# Redesigning a nanobody against a helical, aromatic-rich surface

The surface this nanobody covers is built from helices, with exposed tryptophans and tyrosines bordered by charged side chains. It belongs to a bacterial poly-beta-hydroxybutyrate polymerase N-terminal domain-containing protein, and the sequence may represent just one domain. All structures and binding effects here are computed, and none comes from an experiment.

Target: MEETGRTDVHSREAWTNWYLAWTSWQIASEGMPEYEVFKRARSPYETLSAREDRPETNGQHSWADLARADTEFQRAWRDWQRASGGMPEFSSYLLALDQWERVAPREPVETGSASD

Starting nanobody: QVQLAETGGGLVQPGGARTLSCAASESRFRIDVMGWYRQAPGKPRELVAEIILEDILRYGDSLKGRFTISRDNAANTVNLQMNNLAPEDTALYYCNAAVSRRGFFTQYWGQGTQVTVSS

The two are predicted to dock like this:
Amino acid sequence: MEETGRTDVHSREAWTNWYLAWTSWQIASEGMPEYEVFKRARSPYETLSAREDRPETNGQHSWADLARADTEFQRAWRDWQRASGGMPEFSSYLLALDQWERVAPREPVETGSASD
Amino acid sequence: QVQLAETGGGLVQPGGARTLSCAASESRFRIDVMGWYRQAPGKPRELVAEIILEDILRYGDSLKGRFTISRDNAANTVNLQMNNLAPEDTALYYCNAAVSRRGFFTQYWGQGTQVTVSS
Repeated sequence: MEETGRTDVHSREAWTNWYLAWTSWQIASEGMPEYEVFKRARSPYETLSAREDRPETNGQHSWADLARADTEFQRAWRDWQRASGGMPEFSSYLLALDQWERVAPREPVETGSASD
Repeated sequence: QVQLAETGGGLVQPGGARTLSCAASESRFRIDVMGWYRQAPGKPRELVAEIILEDILRYGDSLKGRFTISRDNAANTVNLQMNNLAPEDTALYYCNAAVSRRGFFTQYWGQGTQVTVSS
């Protein structure tokens, strides 16, 4: 049985529009050097940030690896966005992301339950 | 990381049918989108079919209901049934999976499986 509610349908639509705009921007970016760099920087960042084990045994080394991957990813992400200036696909992506963020669930660090 | 393994490509006679399958490796993240793209030489990669959020189907404009996508959630597999194949369907077919992140998406691609339609 599907959930009922205006918000559920609205958030699914916004998410889908965000995904579709991303796909269009990604495809339009094929061949751009900045997009190639972004793709290479994303994989190490995703791998390191997804680890469940914390660096209690080799903390400095594990956090340093993540910090380097994060720095390279953030730079590559900014560079691709800047290189996409003037692309209609990027403009549509930004609009769709903004619309999704307006209806997205609260951020995980939200302190809505202060008694926690 | 999600790894994708395509099967089912090969040579097909015009008017023939073929099923492509793509199995996704076990993933710690929910896979929000699975689907197929294709690329013929000298052309941009184009959507063939995808399943978004388990039940939203999207097909490429040129396929006219000749292709059907389905997903087996238990096997984490997406299948593409292709009917009435024509020479213009000759392409490298790529499985695609997408996982949403904060502000962007992570896309995973298979190596591609060649479908060639010729007599």

Residues are numbered sequentially along each chain, not by an antibody scheme. Each step changes the nanobody and is compared with the current lead, the best design up to that point.

## Step 1: Arg58→Tyr

Arg58 in CDR2 rests against the target's Leu20. Substituting tyrosine is expected to hurt. The ring keeps that contact, while the binder's Ile56 reaches target Arg12 and its Gln107 hydrogen-bonds to target Trp22. These contacts do not explain the decline.

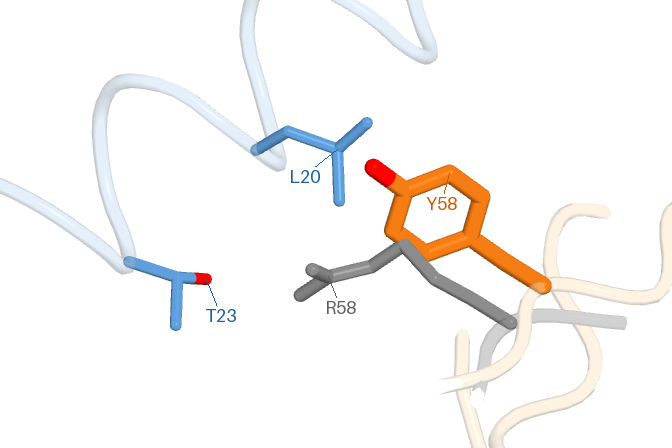
Arg58→Tyr near Leu20 and Thr23, with the old side chain gray, the new one orange and target residues blue. Each close-up shows one of several predicted models, with close polar atoms joined by dashes; the description keeps to bonds found in a majority of the models.

## Step 2: Arg28→Tyr, Phe29→Val, Phe104→Asp, Phe105→Leu

In CDR1, Arg28 forms a salt bridge with target Glu52, and both it and Phe29 contact Ala50. In CDR3, Phe104 sits against the target's Trp22, Phe73 and Trp77, while Phe105 lies on Trp15, Trp18, Tyr19 and Trp22 and hydrogen-bonds through its backbone to Arg42.

The combination is inferior by the score. Leu105 keeps its predecessor's partners, but both CDR1 replacements disengage and Asp104 only grazes target Trp18. A carboxylate is a poor match for an aromatic pocket, though the blame may be shared.

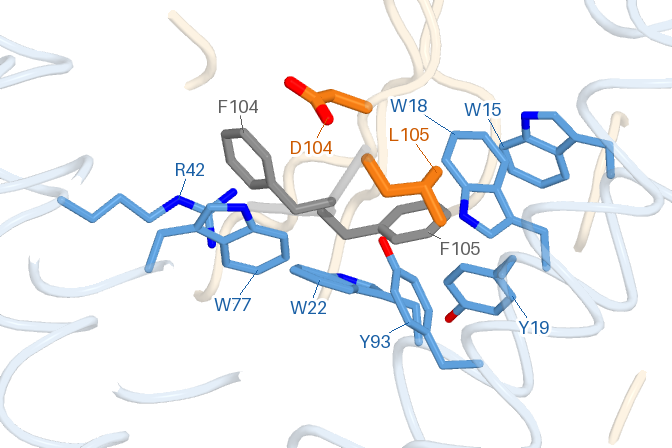
Phe105→Leu and Phe104→Asp with target Trp15, Trp18, Tyr19, Trp22 and Trp77.

## Step 3: Arg102→Pro, Gly103→Asn, Phe105→Tyr

Within CDR3, Arg102 has no lasting partner, Gly103 makes a backbone hydrogen bond to target Tyr93, and Phe105 covers the aromatic patch around Trp18. Changing all three is predicted to be severely damaging, and no reliable binding mode emerges. Proline may distort the loop, or the added hydroxyl may fit badly, but the causes cannot be separated.

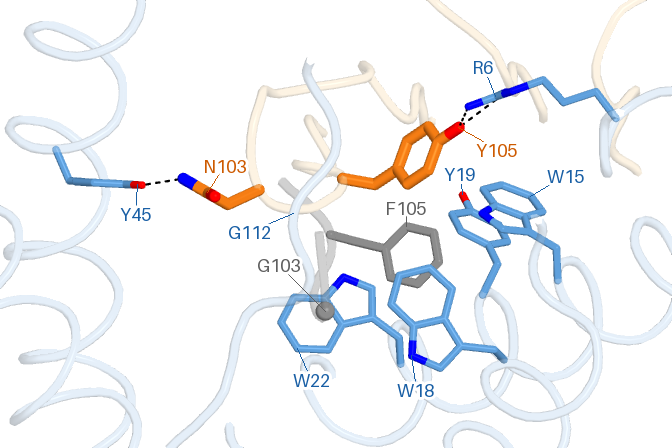
Phe105→Tyr and Gly103→Asn with target Trp15, Trp18, Tyr19 and Trp22.

## Step 4: Gln107→Leu

Gln107 in CDR3 brushes the target's Tyr19, Trp22, Gln26 and Arg42. Leucine here is expected to hurt. It retains only a glancing contact with Gln26, and the binder's Arg28 stops packing against target Glu52. With an amide and a guanidinium nearby, this spot probably suits a polar side chain.

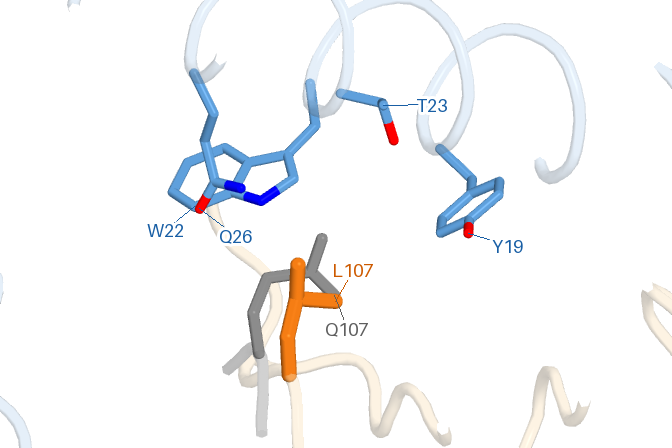
Gln107→Leu beside target Tyr19, Trp22, Thr23 and Gln26.

## Step 5: Phe105→Pro

Phe105 spans the target's Trp15, Trp18, Tyr19 and Trp22, with its backbone bonded to Arg42. By the score, the proline variant is far inferior. Pro105 still meets Trp18 and Trp22 and gains a backbone hydrogen bond to the latter, but loses Trp15, Tyr19 and Arg42. The bond from the binder's Gly103 to target Tyr93 also goes. Proline's small, rigid ring likely covers too little of the patch and reshapes the loop.

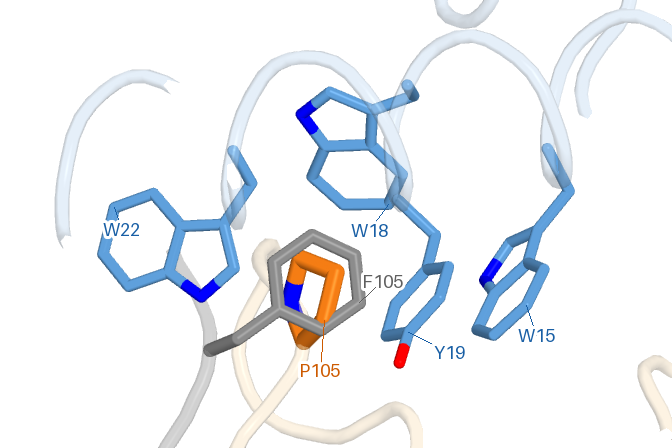
Phe105→Pro against target Trp15, Trp18, Tyr19 and Trp22.

## Step 6: Arg28→Gly, Ile52→Asp, Phe104→Val, Phe105→Leu

Arg28 pairs with target Glu52, the binder's Ile52 in CDR2 lies on Trp15, Thr16 and Tyr19, and the two phenylalanines engage the aromatics around Trp22. This set is expected to hurt badly, and the model finds no convincing placement for the nanobody. Shrinking both CDR3 anchors while putting a charge against aromatic rings plausibly removes too much hydrophobic contact.

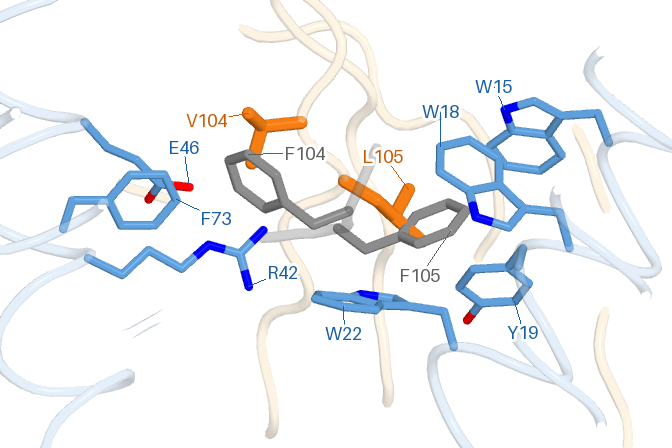
Phe105→Leu and Phe104→Val with target Trp15, Trp18, Tyr19, Trp22 and Phe73.

## Step 7: Gly103→Pro

Gly103 holds target Tyr93 through its backbone alone. Proline is predicted to be tolerated, with no clear gain, so the current lead stays. Pro103 preserves the hydrogen bond and adds contact with Trp77 and Leu97, while the binder's Arg102 settles against target Trp18 and Glu101. There appears to be room for a side chain here, though extra contact does not guarantee improvement.

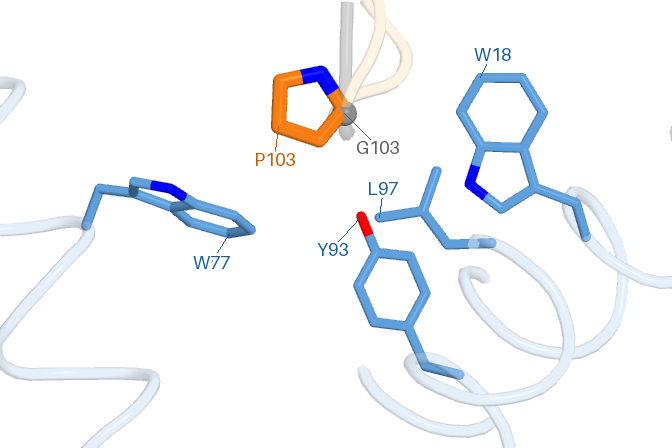
Gly103→Pro among target Trp18, Trp77, Tyr93 and Leu97.

## Step 8: Leu53→Asn

Leu53 in CDR2 leans on the target's Arg12 and Trp15. Asparagine is predicted to be damaging. It loses Arg12 and scarcely reaches Trp15. The two side chains are similar in size, so the likely problem is a polar amide where the indole and the arginine's carbon chain favor something greasy.

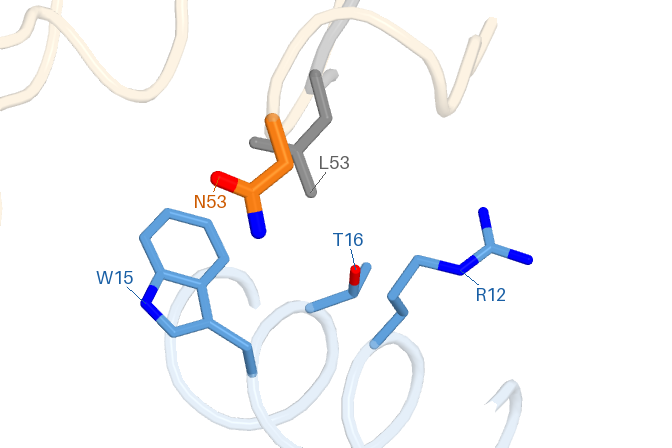
Leu53→Asn near target Arg12, Trp15 and Thr16.

## Step 9: Asp32→Thr

Asp32 in CDR1 sits against target Trp15. The threonine variant is far inferior by the score and has no dependable bound arrangement. That single contact hardly explains so large an effect. One possibility is that threonine's branching next to the backbone disturbs the shape of CDR1.

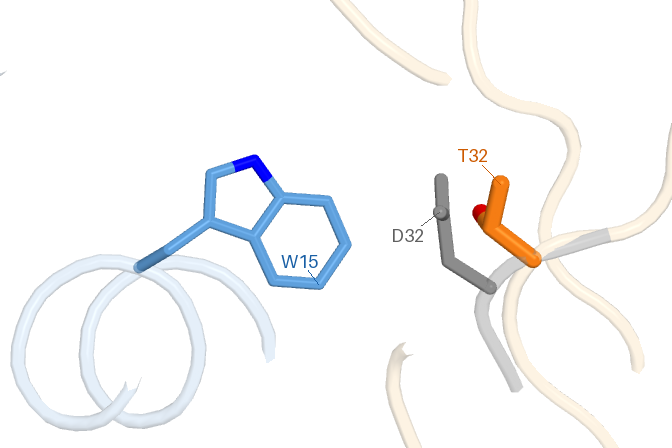
Asp32→Thr beside target Trp15.

## Step 10: Phe104→Trp

Phe104 occupies the pocket lined by target Trp22, Phe73 and Trp77. Tryptophan is predicted to be advantageous, and this design becomes the current lead. Trp104 keeps those partners, extends to Phe38 and Tyr45, and hydrogen-bonds to Glu46, although the binder's Arg28 loses its packing on target Glu52. The larger ring probably fills the pocket more completely while offering an NH to its polar rim.

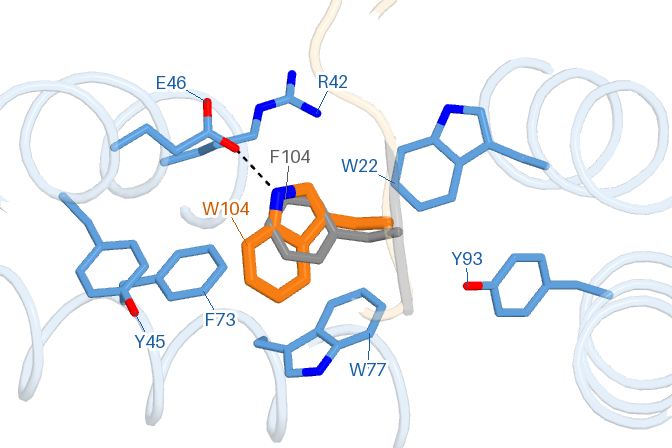
Phe104→Trp with target Trp22, Tyr45, Glu46, Phe73 and Trp77.

## Step 11: Asp32→Asn, Gly103→Arg, Thr106→Ser

In the current lead, Asp32 touches target Trp15 and forms a salt bridge with Arg6. Gly103 bonds to Tyr93, and Thr106 in CDR3 both packs against and hydrogen-bonds to Glu46.

Together the changes are expected to help, and all three carry forward. Arg103 keeps the backbone bond, lies along target Leu97 and forms a salt bridge with Glu101. Asn32 gives up Arg6 but stays on Trp15, and Ser106 retains the hydrogen bond to Glu46. The new charge pair is a plausible contributor, but it is not tested alone. Unlike threonine, asparagine preserves aspartate's shape at position 32.

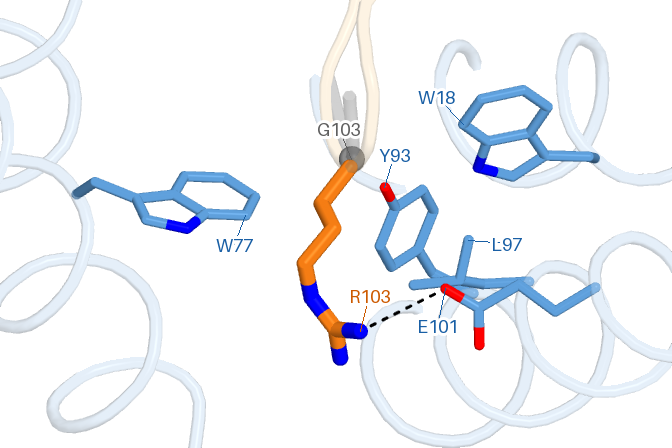
Gly103→Arg with target Trp18, Trp77, Tyr93, Leu97 and Glu101.

## Step 12: Glu54→Gly, Ala98→Val, Val99→Thr, Gln107→Asp

Neither Glu54 in CDR2 nor Val99 in CDR3 has a stable partner. Ala98 just reaches target Tyr19, and Gln107 now hydrogen-bonds to Gln26.

This variant is superior by the score and takes over as the current lead. Val98 packs against Tyr19 and Asp107 forms a salt bridge with target Arg42, while Gly54 and Thr99 stay unengaged. Fuller packing and a matched charge may together outweigh lost hydrogen bonds, including one from the binder's Leu53 to target Arg12.

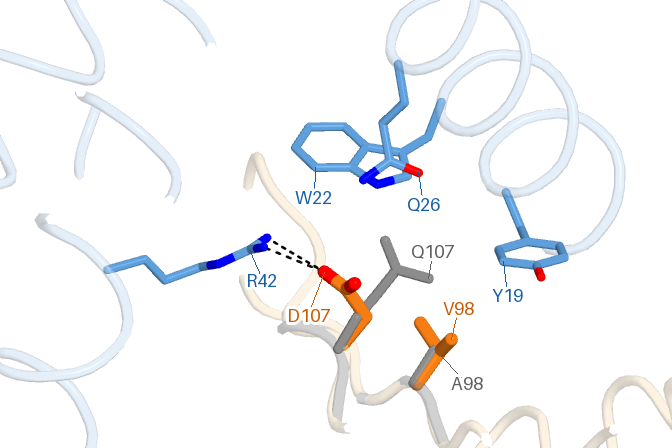
Gln107→Asp and Ala98→Val with target Tyr19, Trp22, Gln26 and Arg42.

## Step 13: Arg28→Lys, Arg30→Lys, Thr99→Val, Arg101→Gly

Arg28 now pairs with target Asp53, and Arg101 in CDR3 with Glu46. Arg30 in CDR1 and Thr99 make no persistent contact. The group is predicted to be damaging. Lys28 finds another acid, target Glu52, but Gly101 cannot replace the bridge to Glu46, and the binder's Ser100 slips off target Trp18. Lys30 and Val99 stay unengaged. Losing Arg101 is a reasonable suspect, though it is not isolated.

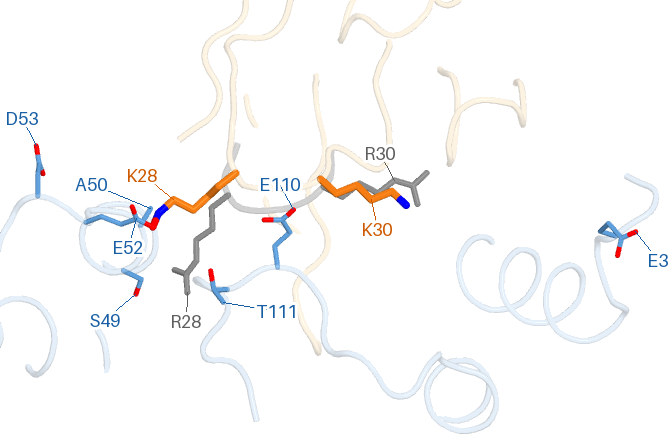
Arg28→Lys and Arg30→Lys with target Ser49, Ala50, Glu52 and Asp53.

## Step 14: Ile56→Leu

Ile56 in CDR2 lightly touches the target's Arg12 and Thr16. The swap is predicted to be neutral, leaving the current lead in place. Leu56 merely skims Thr16, which suggests a peripheral position where the two isomers serve about equally.

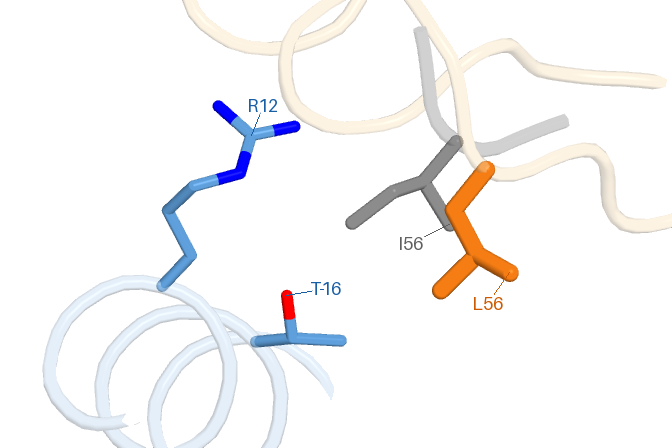
Ile56→Leu near target Arg12 and Thr16.

## Step 15: Arg101→Tyr, Arg103→Pro, Asp107→Gly

These CDR3 residues form salt bridges with the target's Glu46, Glu101 and Arg42, respectively. Replacing them is expected to hurt greatly. The nanobody shifts: Tyr101 meets target Pro108, Pro103 meets Trp18, and Gly107 has no steady partner. The binder's Val98 and Ser100 also leave the aromatic patch. Since proline at 103 is tolerated in step 7, albeit in a different background, the combined loss of charge pairs is a likelier cause than proline itself.

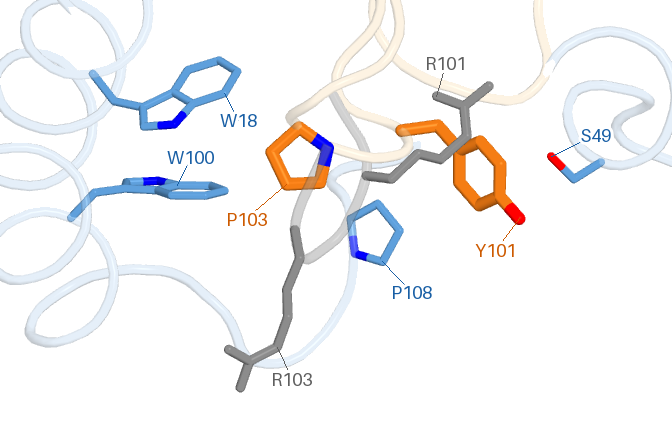
Arg103→Pro and Arg101→Tyr with target Trp18, Ser49, Trp100 and Pro108, the old binder superimposed on the new pose.

## Step 16: Leu53→Ile, Ser100→Val, Phe105→Trp, Tyr108→Phe

Leu53 contacts target Arg12 and Trp15. In CDR3, Ser100 touches Trp15 and Trp18, Phe105 covers the aromatic patch and bonds to Arg42, and Tyr108 hydrogen-bonds to Glu46.

The result is predicted to be strongly damaging, and the nanobody is displaced. Ile53 loses Trp15, Val100 trades Trp18 for target Trp100, and Phe108 lacks the hydroxyl for Glu46. Trp105 keeps its aromatic neighbors but loses Arg42. The salt bridges from the binder's Asp55 and Arg101 break too. Added bulk at 100 and 105 may crowd the interface, but no single change can be blamed.

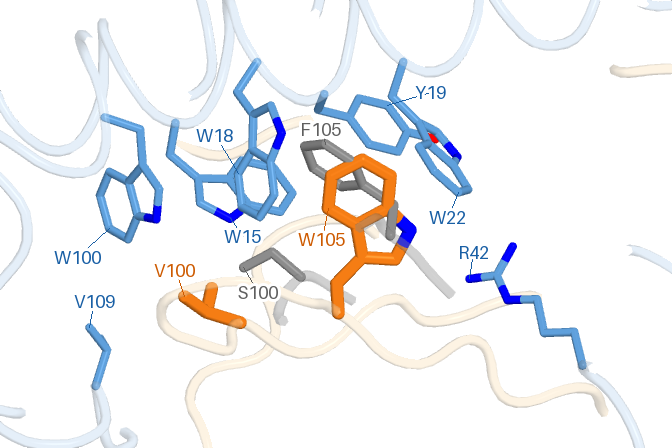
Phe105→Trp and Ser100→Val with target Trp15, Trp18, Tyr19, Trp22, Arg42 and Trp100.

## The final design

The best design is that of step 12, which combines the changes from steps 10, 11 and 12. It is far superior to the start by the score, and its interface is modelled with confidence.

Final nanobody: QVQLAETGGGLVQPGGARTLSCAASESRFRINVMGWYRQAPGKPRELVAEIILGDILRYGDSLKGRFTISRDNAANTVNLQMNNLAPEDTALYYCNAVTSRRRWFSDYWGQGTQVTVSS

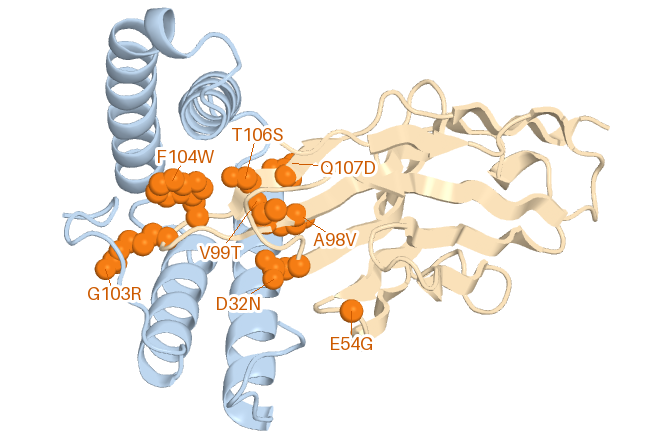
The final complex, with the target pale blue, the binder pale orange and side chains that differ from the start as orange spheres.

## What this target wants from a binder

The predictions favor a hydrophobic center carried by CDR3. Tryptophan is preferred at binder position 104, against target Trp22, Phe73 and Trp77. Phenylalanine at 105 covers Trp15, Trp18, Tyr19 and Trp22, and every design replacing it fares worse, although only proline is tested alone. The binder's Val33, Ile52, Leu53, Val98 and small Ser100 complete the packing, with Asn32 on target Trp15, Glu50 bonded to Tyr19 and Arg58 on Leu20.

Around that center, the models favor complementary charges. Binder arginines at 28, 101 and 103 meet target Asp53, Glu46 and Glu101, while aspartates at 55 and 107 meet Arg12 and Arg42. The binder's Ser106 and Tyr108 add hydrogen bonds to Glu46. Support for these pairings comes from modelled contacts and grouped changes, so their individual worth is uncertain.

The single changes predicted to be worth avoiding are threonine at 32, asparagine at 53, tyrosine at 58, proline at 105 and leucine at 107. Grouped changes also argue against shrinking position 104 or stripping CDR3 of its salt bridges.